# Designing a minibinder for a FabA/FabZ dehydratase

The target is beta-hydroxyacyl-(acyl-carrier-protein) dehydratase FabA/FabZ from Eubacteriales.

Target sequence: MRYIFIDKIKNIDKASIEGSKFLCLNEDIFKDHFPNYPMLPAALMVEASIQLGRIFIWKESDFRYTLLPVSFEKFKFYNVITPGNILDISLSINNQEKIEYSINNIISLKTTGYYNEKKCFQGVIAFNIMSFEKLHNEKKCREYLDFLISNYQNDKNVI

Starting binder sequence: SEKERENMKQTIFTLVNLLQLLEFTRNFIERSKNPELIREAQRLAQSIKDEIEKHVSDVPPGYVEEAIKEGRREFEQMRQIFLQIVADD

The predicted pose of the binder on its target:
């Protein structure tokens, strides 16, 4: 994974995950899109949502499964995202559907993105559930998830 | 009305972003060497086209053509970064 789009887990439970990405002006993506008006492209908003969904299922399945997007549904984009602040993404199980974690089943997750207290996008991503090892290296992904979980636990323990 | 103009602007903005996503997905399909990933990306591309079609009927044809041009321009500006993302996945 060359581009990491989730820096922090803000909340996680059995039905949802919230994560964030700090958007720094120095990131390469803003040099090219666009030189006079840096903004986050929609493809990377969606990539961030996919990465957050993968984090969710890796933790829930102990790296047995991963997600591959197969459908975008009910997508709307509301506001431009410019660097200098935090992109917050929330993913949740769509319409309280029954979750069956098995290879080739479909799970649908509702994504909502917020930036500067404004909704910037929302939609539903349907994912095919796949074997983790088909797409990822467990060592790298486990190190990344361990980092995210450690920081999340430390935030919860601060007095 | 003011609300109708804002709804039109939001629909056009959504179309531009969906068209960028379609271009990104088509580029992945063209460059991927994994048949399973290609098949899933083709299904994804079709769903994006279906989403686009839902919004197209709500705007005048001239706006649709402009949204297509803008979506392609946005993809081309990000082409190098998109190619790097695809190559590693």
């Amino acid at each position: 994974m060359r581009y990491i789009f989730i820096d922090k887990i803000k909340n996680i439970d059995k039905a949802s995950i919230e994560g964030s990405k700090f958007l720094c002006l120095n990131e390469d993506i803003f040099k090219d899109h666009f030189p006079n008006y840096p903004m986050l492209p929609a493809a990377l908003m969606v990539e961030a949502s996919i990465q957050l969904g993968r984090i969710f299922i890796w933790k829930e399945s102990d790296f047995r499964y991963t997600l591959l997007p197969v459908s975008f549904e009910k997508f709307k984009f509301y506001n431009v995202i410019t660097p200098g602040n935090i992109l917050d993404i929330s993913l949740s199980i769509n319409n309280q559907e029954k979750i069956e974690y098995s290879i080739n089943n479909i799970i649908s997750l509702k994504t909502t993105g917020y930036y500067n207290e404004k909704k910037c996008f929302q939609g539903v991503i349907a994912f095919n559930i796949m074997s983790f090892e088909k797409l990822h290296n467990e060592k790298k992904c486990r190190e990344y998830l361990d980092f995210l979980i450690s920081n999340y636990q430390n935030d919860k323990n601060v007095i | 009305s003011e609300k109708e103009r804002e709804n039109m602007k939001q629909t056009i903005f959504t179309l531009v972003n969906l068209l960028q996503l379609l271009e990104f997905t088509r580029n992945f399909i063209e460059r991927s060497k994994n048949p399973e990933l290609i098949r899933e990306a083709q299904r994804l591309a079709q769903s994006i086209k279906d989403e686009i079609e839902k919004h197209v009927s709500d705007v005048p044809p001239g706006y649709v053509e402009e949204a297509i041009k803008e979506g392609r321009r946005e993809f081309e500006q990000m082409r190098q970064i998109f190619l790097q993302i695809v190559a590693d996945d």

Every complex described here is a computed model, and every binding outcome is a prediction rather than a measurement.

## Helix 2 and the target strand

Round 1 takes the starting binder as the template and puts methionine in place of Leu18 and tyrosine in place of Ser47. Predicted affinity falls sharply. In the template, Leu18 on helix 1 only grazes the target, while Ser47 on helix 2 lies against target Ser71 and hydrogen-bonds to the backbone of target Phe72. The variant cannot be placed reliably. A ring may be too bulky so close to the target strand, though either mutation could be responsible.

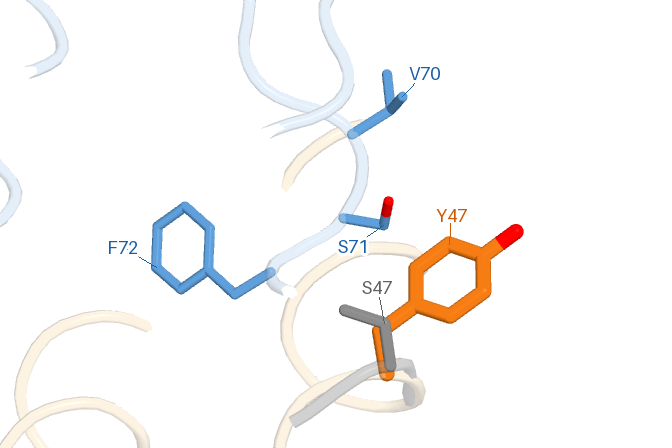
Tyrosine in place of binder Ser47 near target Val70, Ser71 and Phe72, with the old side chain gray, the new one orange and target residues blue. Dashes in these pictures mark polar contacts in a single prediction; a bond that most other predictions lack is treated as absent in the text.

Round 2 tries leucine in place of Ser47 and arginine in place of Gln77. Again the drop in predicted affinity is large, and no dependable binding mode emerges. Leucine has no hydroxyl to offer the target strand, which may matter. Binder Gln77, on helix 3, had rested against target Phe34, so that contact is also in question.

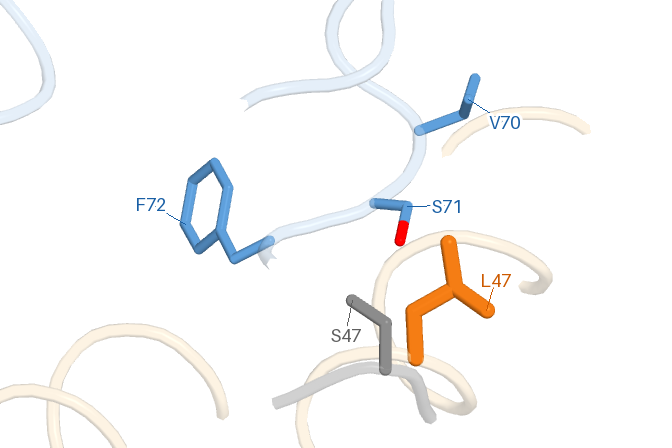
Leucine in place of binder Ser47, overlaid on the template's pose beside target Val70, Ser71 and Phe72.

## Packing across the three helices

Round 3 introduces tyrosine in place of Asn17, serine in place of Met78, asparagine in place of Ile81 and isoleucine in place of Phe82. Predicted affinity falls. The binder shifts, and its Tyr17 gains hydrogen bonds to the backbone of target Asn79 and Ile81. Helix 3, however, gives up its packing on target Tyr3, Ile29, His33 and Pro41 at the mutated positions. Losing that hydrophobic cover probably outweighs the gain.

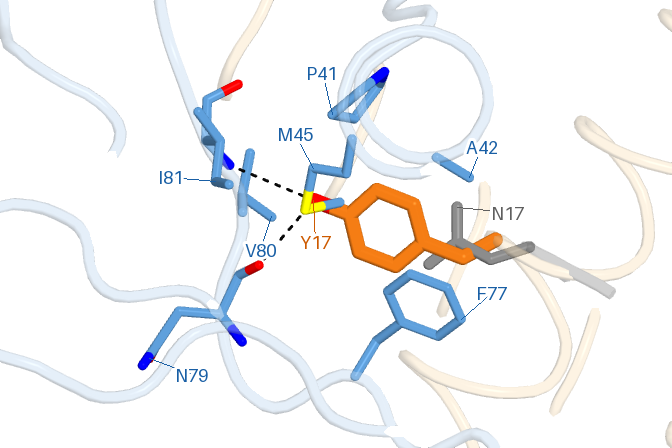
Tyrosine in place of binder Asn17, with target Pro41, Ala42, Met45, Phe77, Asn79 and Ile81.

In round 4, the binder receives asparagine in place of Thr14, asparagine in place of Gln20, threonine in place of Ser47 and methionine in place of Glu51. Predicted affinity falls steeply. All the original side chains hydrogen-bonded to target backbone: Thr14 to Phe77, Gln20 to Ala42 and Ala43, Ser47 to Phe72, and Glu51 to Lys74 and Phe75. Such bonds depend on precise reach, but without a trustworthy pose the damage cannot be located.

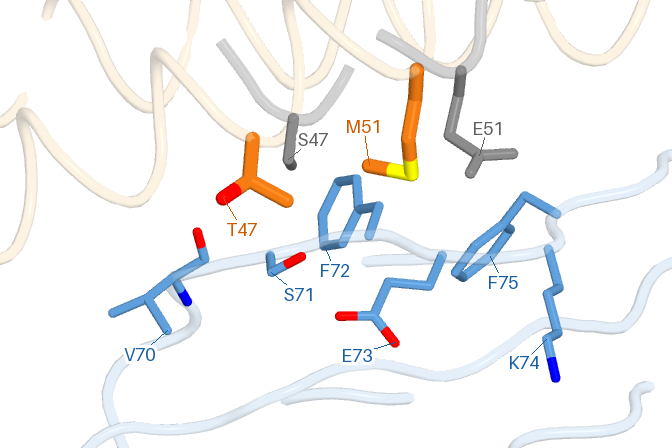
Methionine in place of binder Glu51 and threonine in place of Ser47, overlaid on the template's pose along target Val70 to Phe75.

Round 5 combines glutamate in place of Arg43, lysine in place of Leu44, leucine in place of Ile48 and isoleucine in place of Phe82. The result is a large fall in predicted affinity. Binder Leu44 spanned target Pro69 to Phe72 and made a backbone hydrogen bond with Val70. In the shifted pose, lysine touches only Phe72, and its charge likely suits this nonpolar spot poorly. Binder Ile82 also loses the packing that phenylalanine had on target Pro41, Ala43 and Leu44.

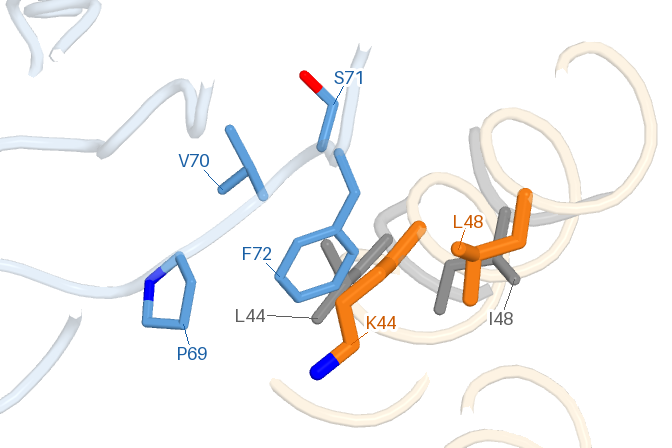
Lysine in place of binder Leu44 and leucine in place of Ile48, beside target Pro69 to Phe72.

Round 6 brings arginine in place of Gln10, isoleucine in place of Leu21, serine in place of Glu40 and valine in place of Ile81. Predicted affinity rises, and this variant becomes the template. Binder Arg10 now packs on target Tyr78, and Ile21 keeps leucine's hydrophobic partners. The short binder Ser40 hydrogen-bonds to the backbone of target Pro69, while Val81 stays against target Ile29. The unchanged binder Ser47 adds a bond to target Ser71. A closer fit along the strand may help, but no mutation can be credited alone.

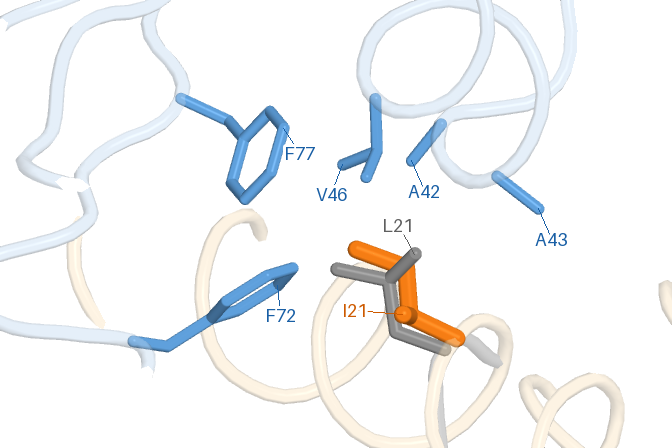
Isoleucine in place of binder Leu21, among target Ala42, Ala43, Val46, Phe72 and Phe77.

Round 7 tests arginine in place of Glu36 and glutamate in place of Ser47. Predicted affinity drops far below the template's, and the model finds no convincing pose. Binder Glu36 had packed on target Met130, near Lys134, which could repel an arginine. Every Ser47 replacement so far has come with an uncertain pose, suggesting that only a very small side chain fits, although each had companion mutations.

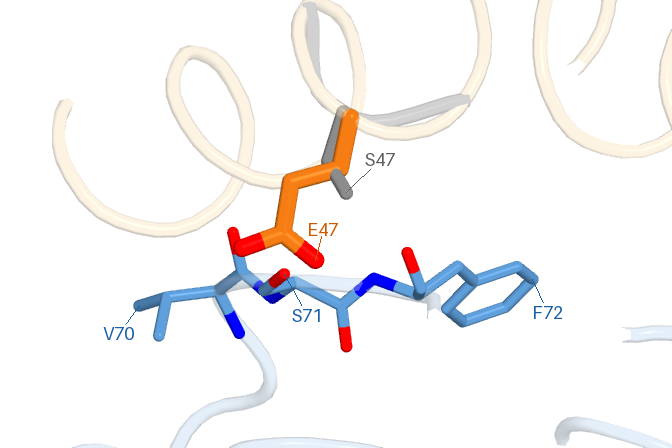
Glutamate in place of binder Ser47, overlaid on the template's pose near target Val70, Ser71 and Phe72.

With valine in place of Asn17 and valine in place of Ile85, round 8 sees predicted affinity fall. Binder Val17 still packs on target Ala42 and Phe77, but nearby binder Gln20 loses its bond to the Ala42 backbone. The shorter binder Val85 keeps target Tyr3 and meets Glu47, while releasing Phe5 and Leu44. Either the lost bond or the thinner hydrophobic packing could explain the decline.

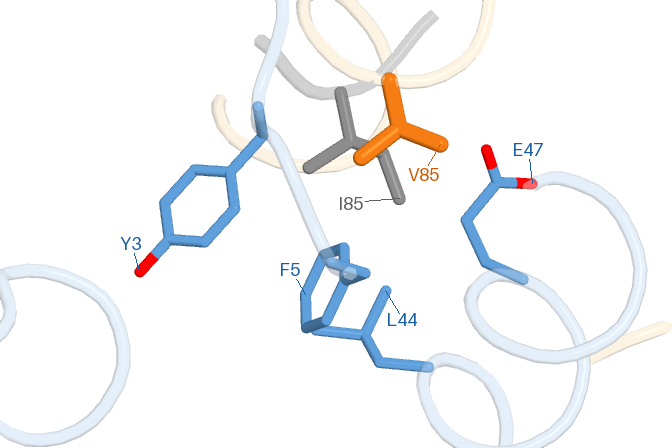
Valine in place of binder Ile85, with target Tyr3, Phe5, Leu44 and Glu47.

## The strand's end and the target loops

Round 9 places methionine in place of Glu51 and asparagine in place of Asp88. Predicted affinity is essentially unchanged, and the template stays. Binder Met51 gives up glutamate's backbone hydrogen bonds but lies along target Phe72 to Phe75, so packing may compensate. Neither residue at binder position 88 holds a lasting contact.

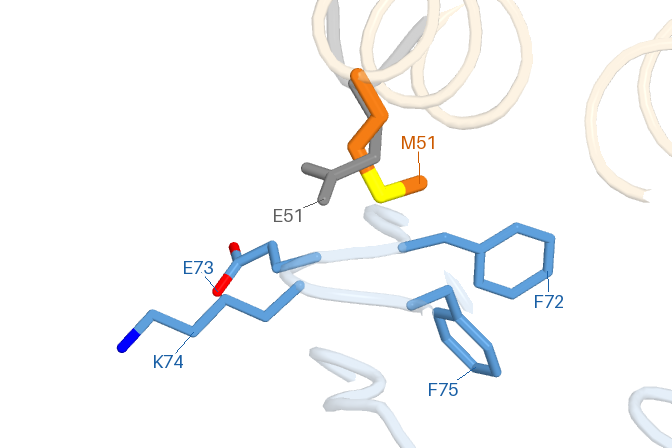
Methionine in place of binder Glu51, along target Phe72, Glu73, Lys74 and Phe75.

Round 10 has alanine in place of Gln77 and tyrosine in place of Met78. Predicted affinity rises, and both mutations enter the template. Binder Tyr78 retains methionine's packing on target Ile29, His33 and Pro41 and adds a hydrogen bond to the backbone of target Met39. Binder Ala77 lets go of target Phe34, while binder Val81 and Gln84 settle against target Tyr3. A broad ring with a polar tip plausibly suits these loops, though the alanine may contribute too.

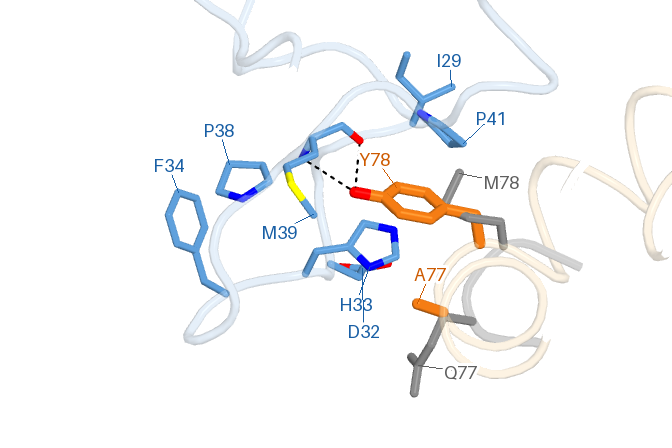
Tyrosine in place of binder Met78 and alanine in place of Gln77, near target Ile29, His33, Phe34, Met39 and Pro41.

Round 11 uses glutamate in place of Arg10, phenylalanine in place of Ile21, glutamate in place of Arg43 and glutamine in place of Ile48. A steep fall in predicted affinity follows. Despite its size, binder Phe21 loses target Ala42 and Phe77, hinting at a poor shape match. Binder Glu43 largely leaves target Val70, and Gln48 sets a polar amide against target Phe72. Binder Glu10 keeps its contact with target Tyr78.

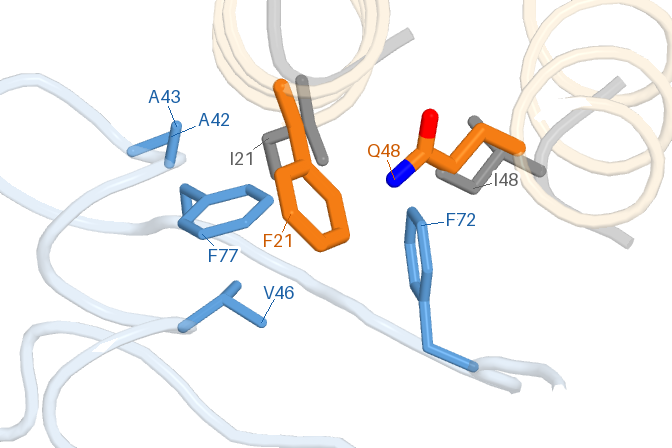
Phenylalanine in place of binder Ile21 and glutamine in place of Ile48, with target Ala42, Ala43, Val46, Phe72 and Phe77.

For round 12, the mutations are glutamine in place of Asn34 and arginine in place of Glu51. Predicted affinity falls a long way. Binder Asn34, in a loop, had little contact to lose. Binder Glu51 packed on target Glu73 and bonded to the Lys74 backbone, whereas arginine only brushes the target. Unlike methionine, it supplies no replacement packing, making it the likelier cause.

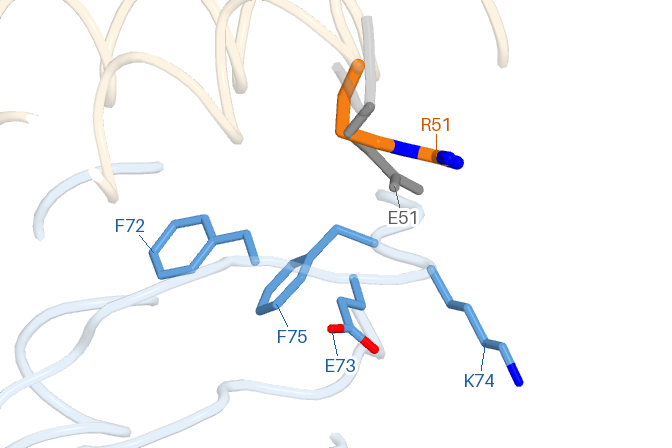
Arginine in place of binder Glu51, near target Phe72 to Phe75.

Round 13 sets aspartate in place of Leu37, aspartate in place of Glu51, alanine in place of Tyr78 and methionine in place of Ile85. Predicted affinity suffers a large drop. Binder Asp37 nearly loses target Leu135, and Asp51 bonds to the backbone of target Phe75 but no longer packs on Glu73. Binder Ala78 gives up target Ile29 and the Met39 bond. Binder Met85 gains target Leu44 and Glu47, apparently too little to offset the shortened side chains.

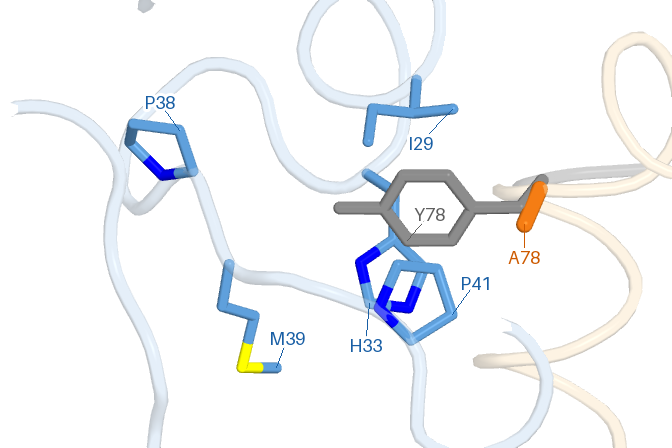
Alanine in place of binder Tyr78, with target Ile29, His33, Met39 and Pro41.

## Helix 1 and the flanking contacts

Round 14 carries glutamate in place of Phe13, arginine in place of Gln20, aspartate in place of Arg43 and asparagine in place of Gln84. Predicted affinity falls heavily, and the binder adopts a different pose. Its Phe13 had covered target Phe77 to Val80, and its Gln20 had bonded to target Ala42 and Ala43. Both anchors disappear, as does binder Gln84's packing on target Tyr3. Binder Arg20 instead bonds to the backbone of target Phe75 and Asp43 pairs with target Arg2, seemingly poor substitutes.

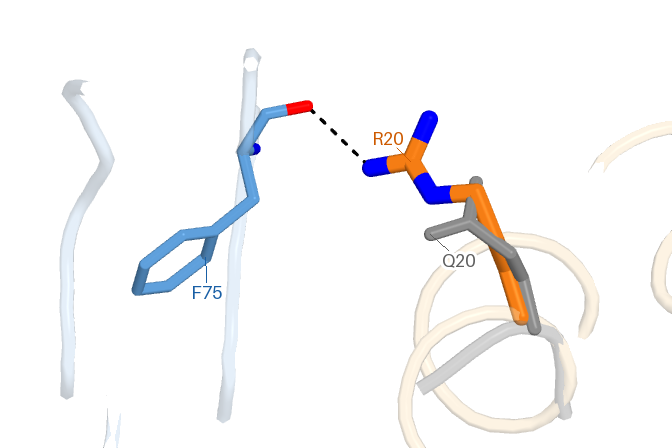
Arginine in place of binder Gln20 near target Phe75, with the template overlaid on the new pose.

In round 15, leucine in place of Ile21 accompanies glutamine in place of Phe82. Predicted affinity falls. Restoring the binder's original leucine now loses target Ala42 and Phe77, and binder Gln82 abandons target Pro41, Ala43 and Leu44. Like isoleucine before it, glutamine fails to hold that patch, suggesting a need for the aromatic ring.

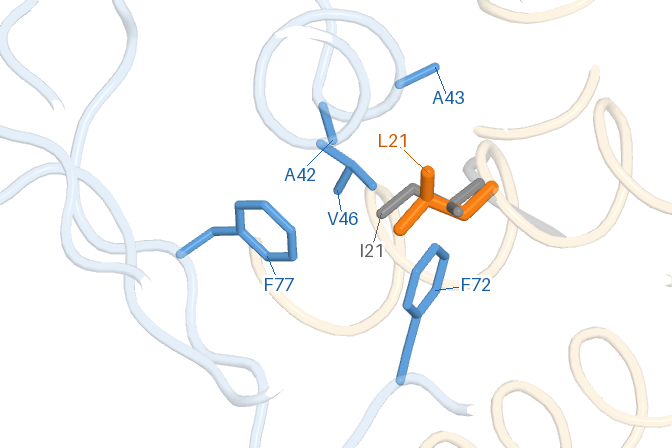
Leucine in place of binder Ile21, among target Ala42, Ala43, Val46, Phe72 and Phe77.

Round 16 pairs tyrosine in place of Phe24 with aspartate in place of Glu36. Predicted affinity rises, giving a new template. Binder Tyr24 packs on target Ala43 as before. Binder Asp36 keeps target Met130 and forms a salt bridge with Lys134. On helix 3, binder Arg73 and Glu74 engage target Phe34, although binder Tyr78 loses its Met39 bond. The salt bridge may help, but it also appeared with glutamate in variants predicted to bind less well.

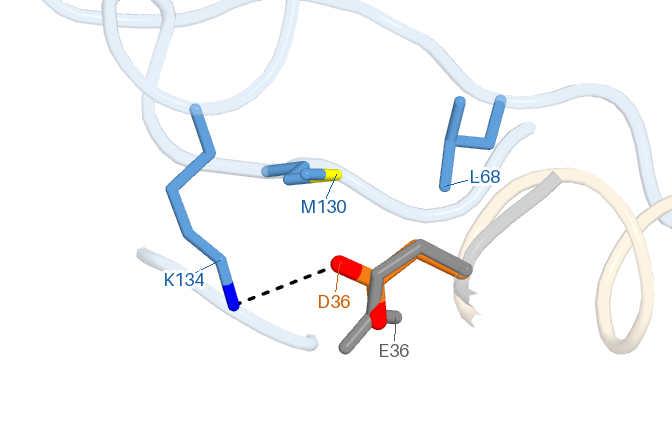
Aspartate in place of binder Glu36, beside target Leu68, Met130 and Lys134.

Round 17 examines asparagine in place of Thr14 and aspartate in place of Gln20. The loss of predicted affinity is large. Both new side chains preserve their hydrogen bonds to target backbone, yet binder position 14 stops packing on target Lys76 and Phe77, and position 20 on Pro41 and Ala42. Helix 3 also loses target Phe34. Hydrogen bonds alone appear insufficient, and sheltering aspartate's charge from water may add a cost.

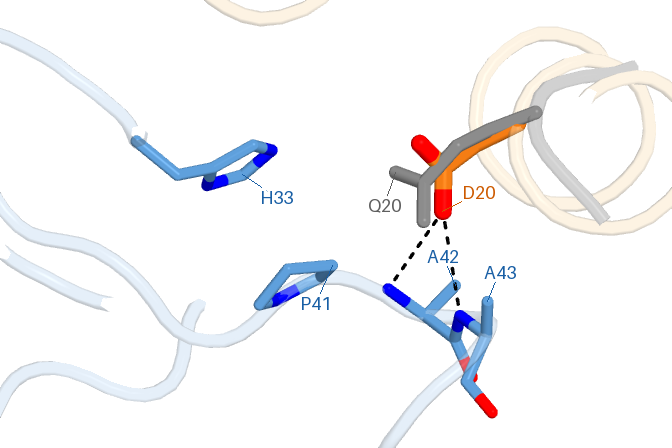
Aspartate in place of binder Gln20, with target His33, Pro41, Ala42 and Ala43.

Round 18 puts lysine in place of Arg73 and histidine in place of Tyr78. Predicted affinity falls. Binder Lys73 loses target Phe34, perhaps because it lacks arginine's flat end for lying on a ring. The smaller binder His78 keeps target His33 and Pro41 but not Leu44. Binder Phe82 takes up packing there, apparently without making up the loss.

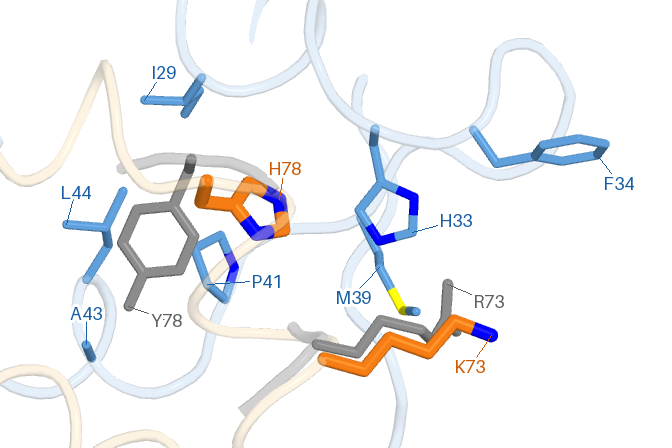
Histidine in place of binder Tyr78 and lysine in place of Arg73, near target His33, Phe34, Pro41 and Leu44.

## What the target wants from a binder

The best design is the round 16 template, with a confidently modelled interface and far higher predicted affinity than the start. It carries Arg10, Ile21, Tyr24, Asp36, Ser40, Ala77, Tyr78 and Val81.

Final binder sequence: SEKERENMKRTIFTLVNLLQILEYTRNFIERSKNPDLIRSAQRLAQSIKDEIEKHVSDVPPGYVEEAIKEGRREFEAYRQVFLQIVADD

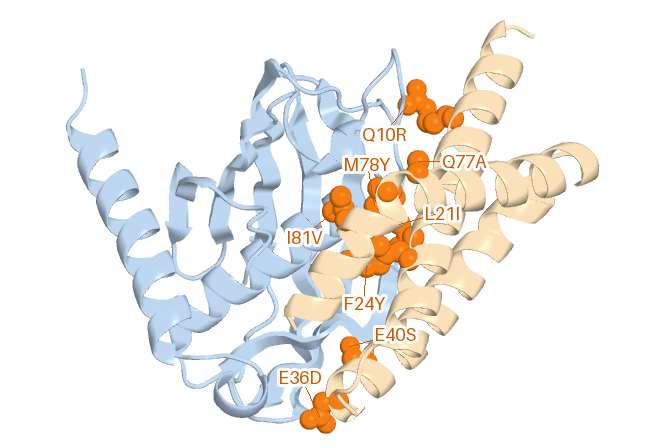
The final complex, with the target pale blue, the binder pale orange and side chains that differ from the start as orange spheres.

Because mutations came in groups, preferences at single positions remain inferences. On helix 1, the predictions favor an aromatic residue at binder position 13 over target Phe77 to Val80, and isoleucine at 21 against target Val46, Phe72 and Phe77. Binder Thr14 and Gln20 appear valuable for combining packing with hydrogen bonds to target backbone.

On helix 2, they favor small serines at binder positions 40 and 47 beside the target strand, hydrophobic side chains at 37, 44 and 48, and aspartate at 36 near target Lys134. Binder position 51 accepts glutamate or methionine, both long enough to lie along the target.

On helix 3, they favor binder Arg73 against target Phe34, Tyr78 against target His33 and Pro41, and aliphatic residues at 81 and 85 near target Tyr3. Binder Phe82 is worth keeping, although it makes no steady target contact in the final model.

The predictions argue against enlarging binder Ser47, replacing Gln20, shrinking Tyr78, or putting charged and polar groups where nonpolar side chains cover the target.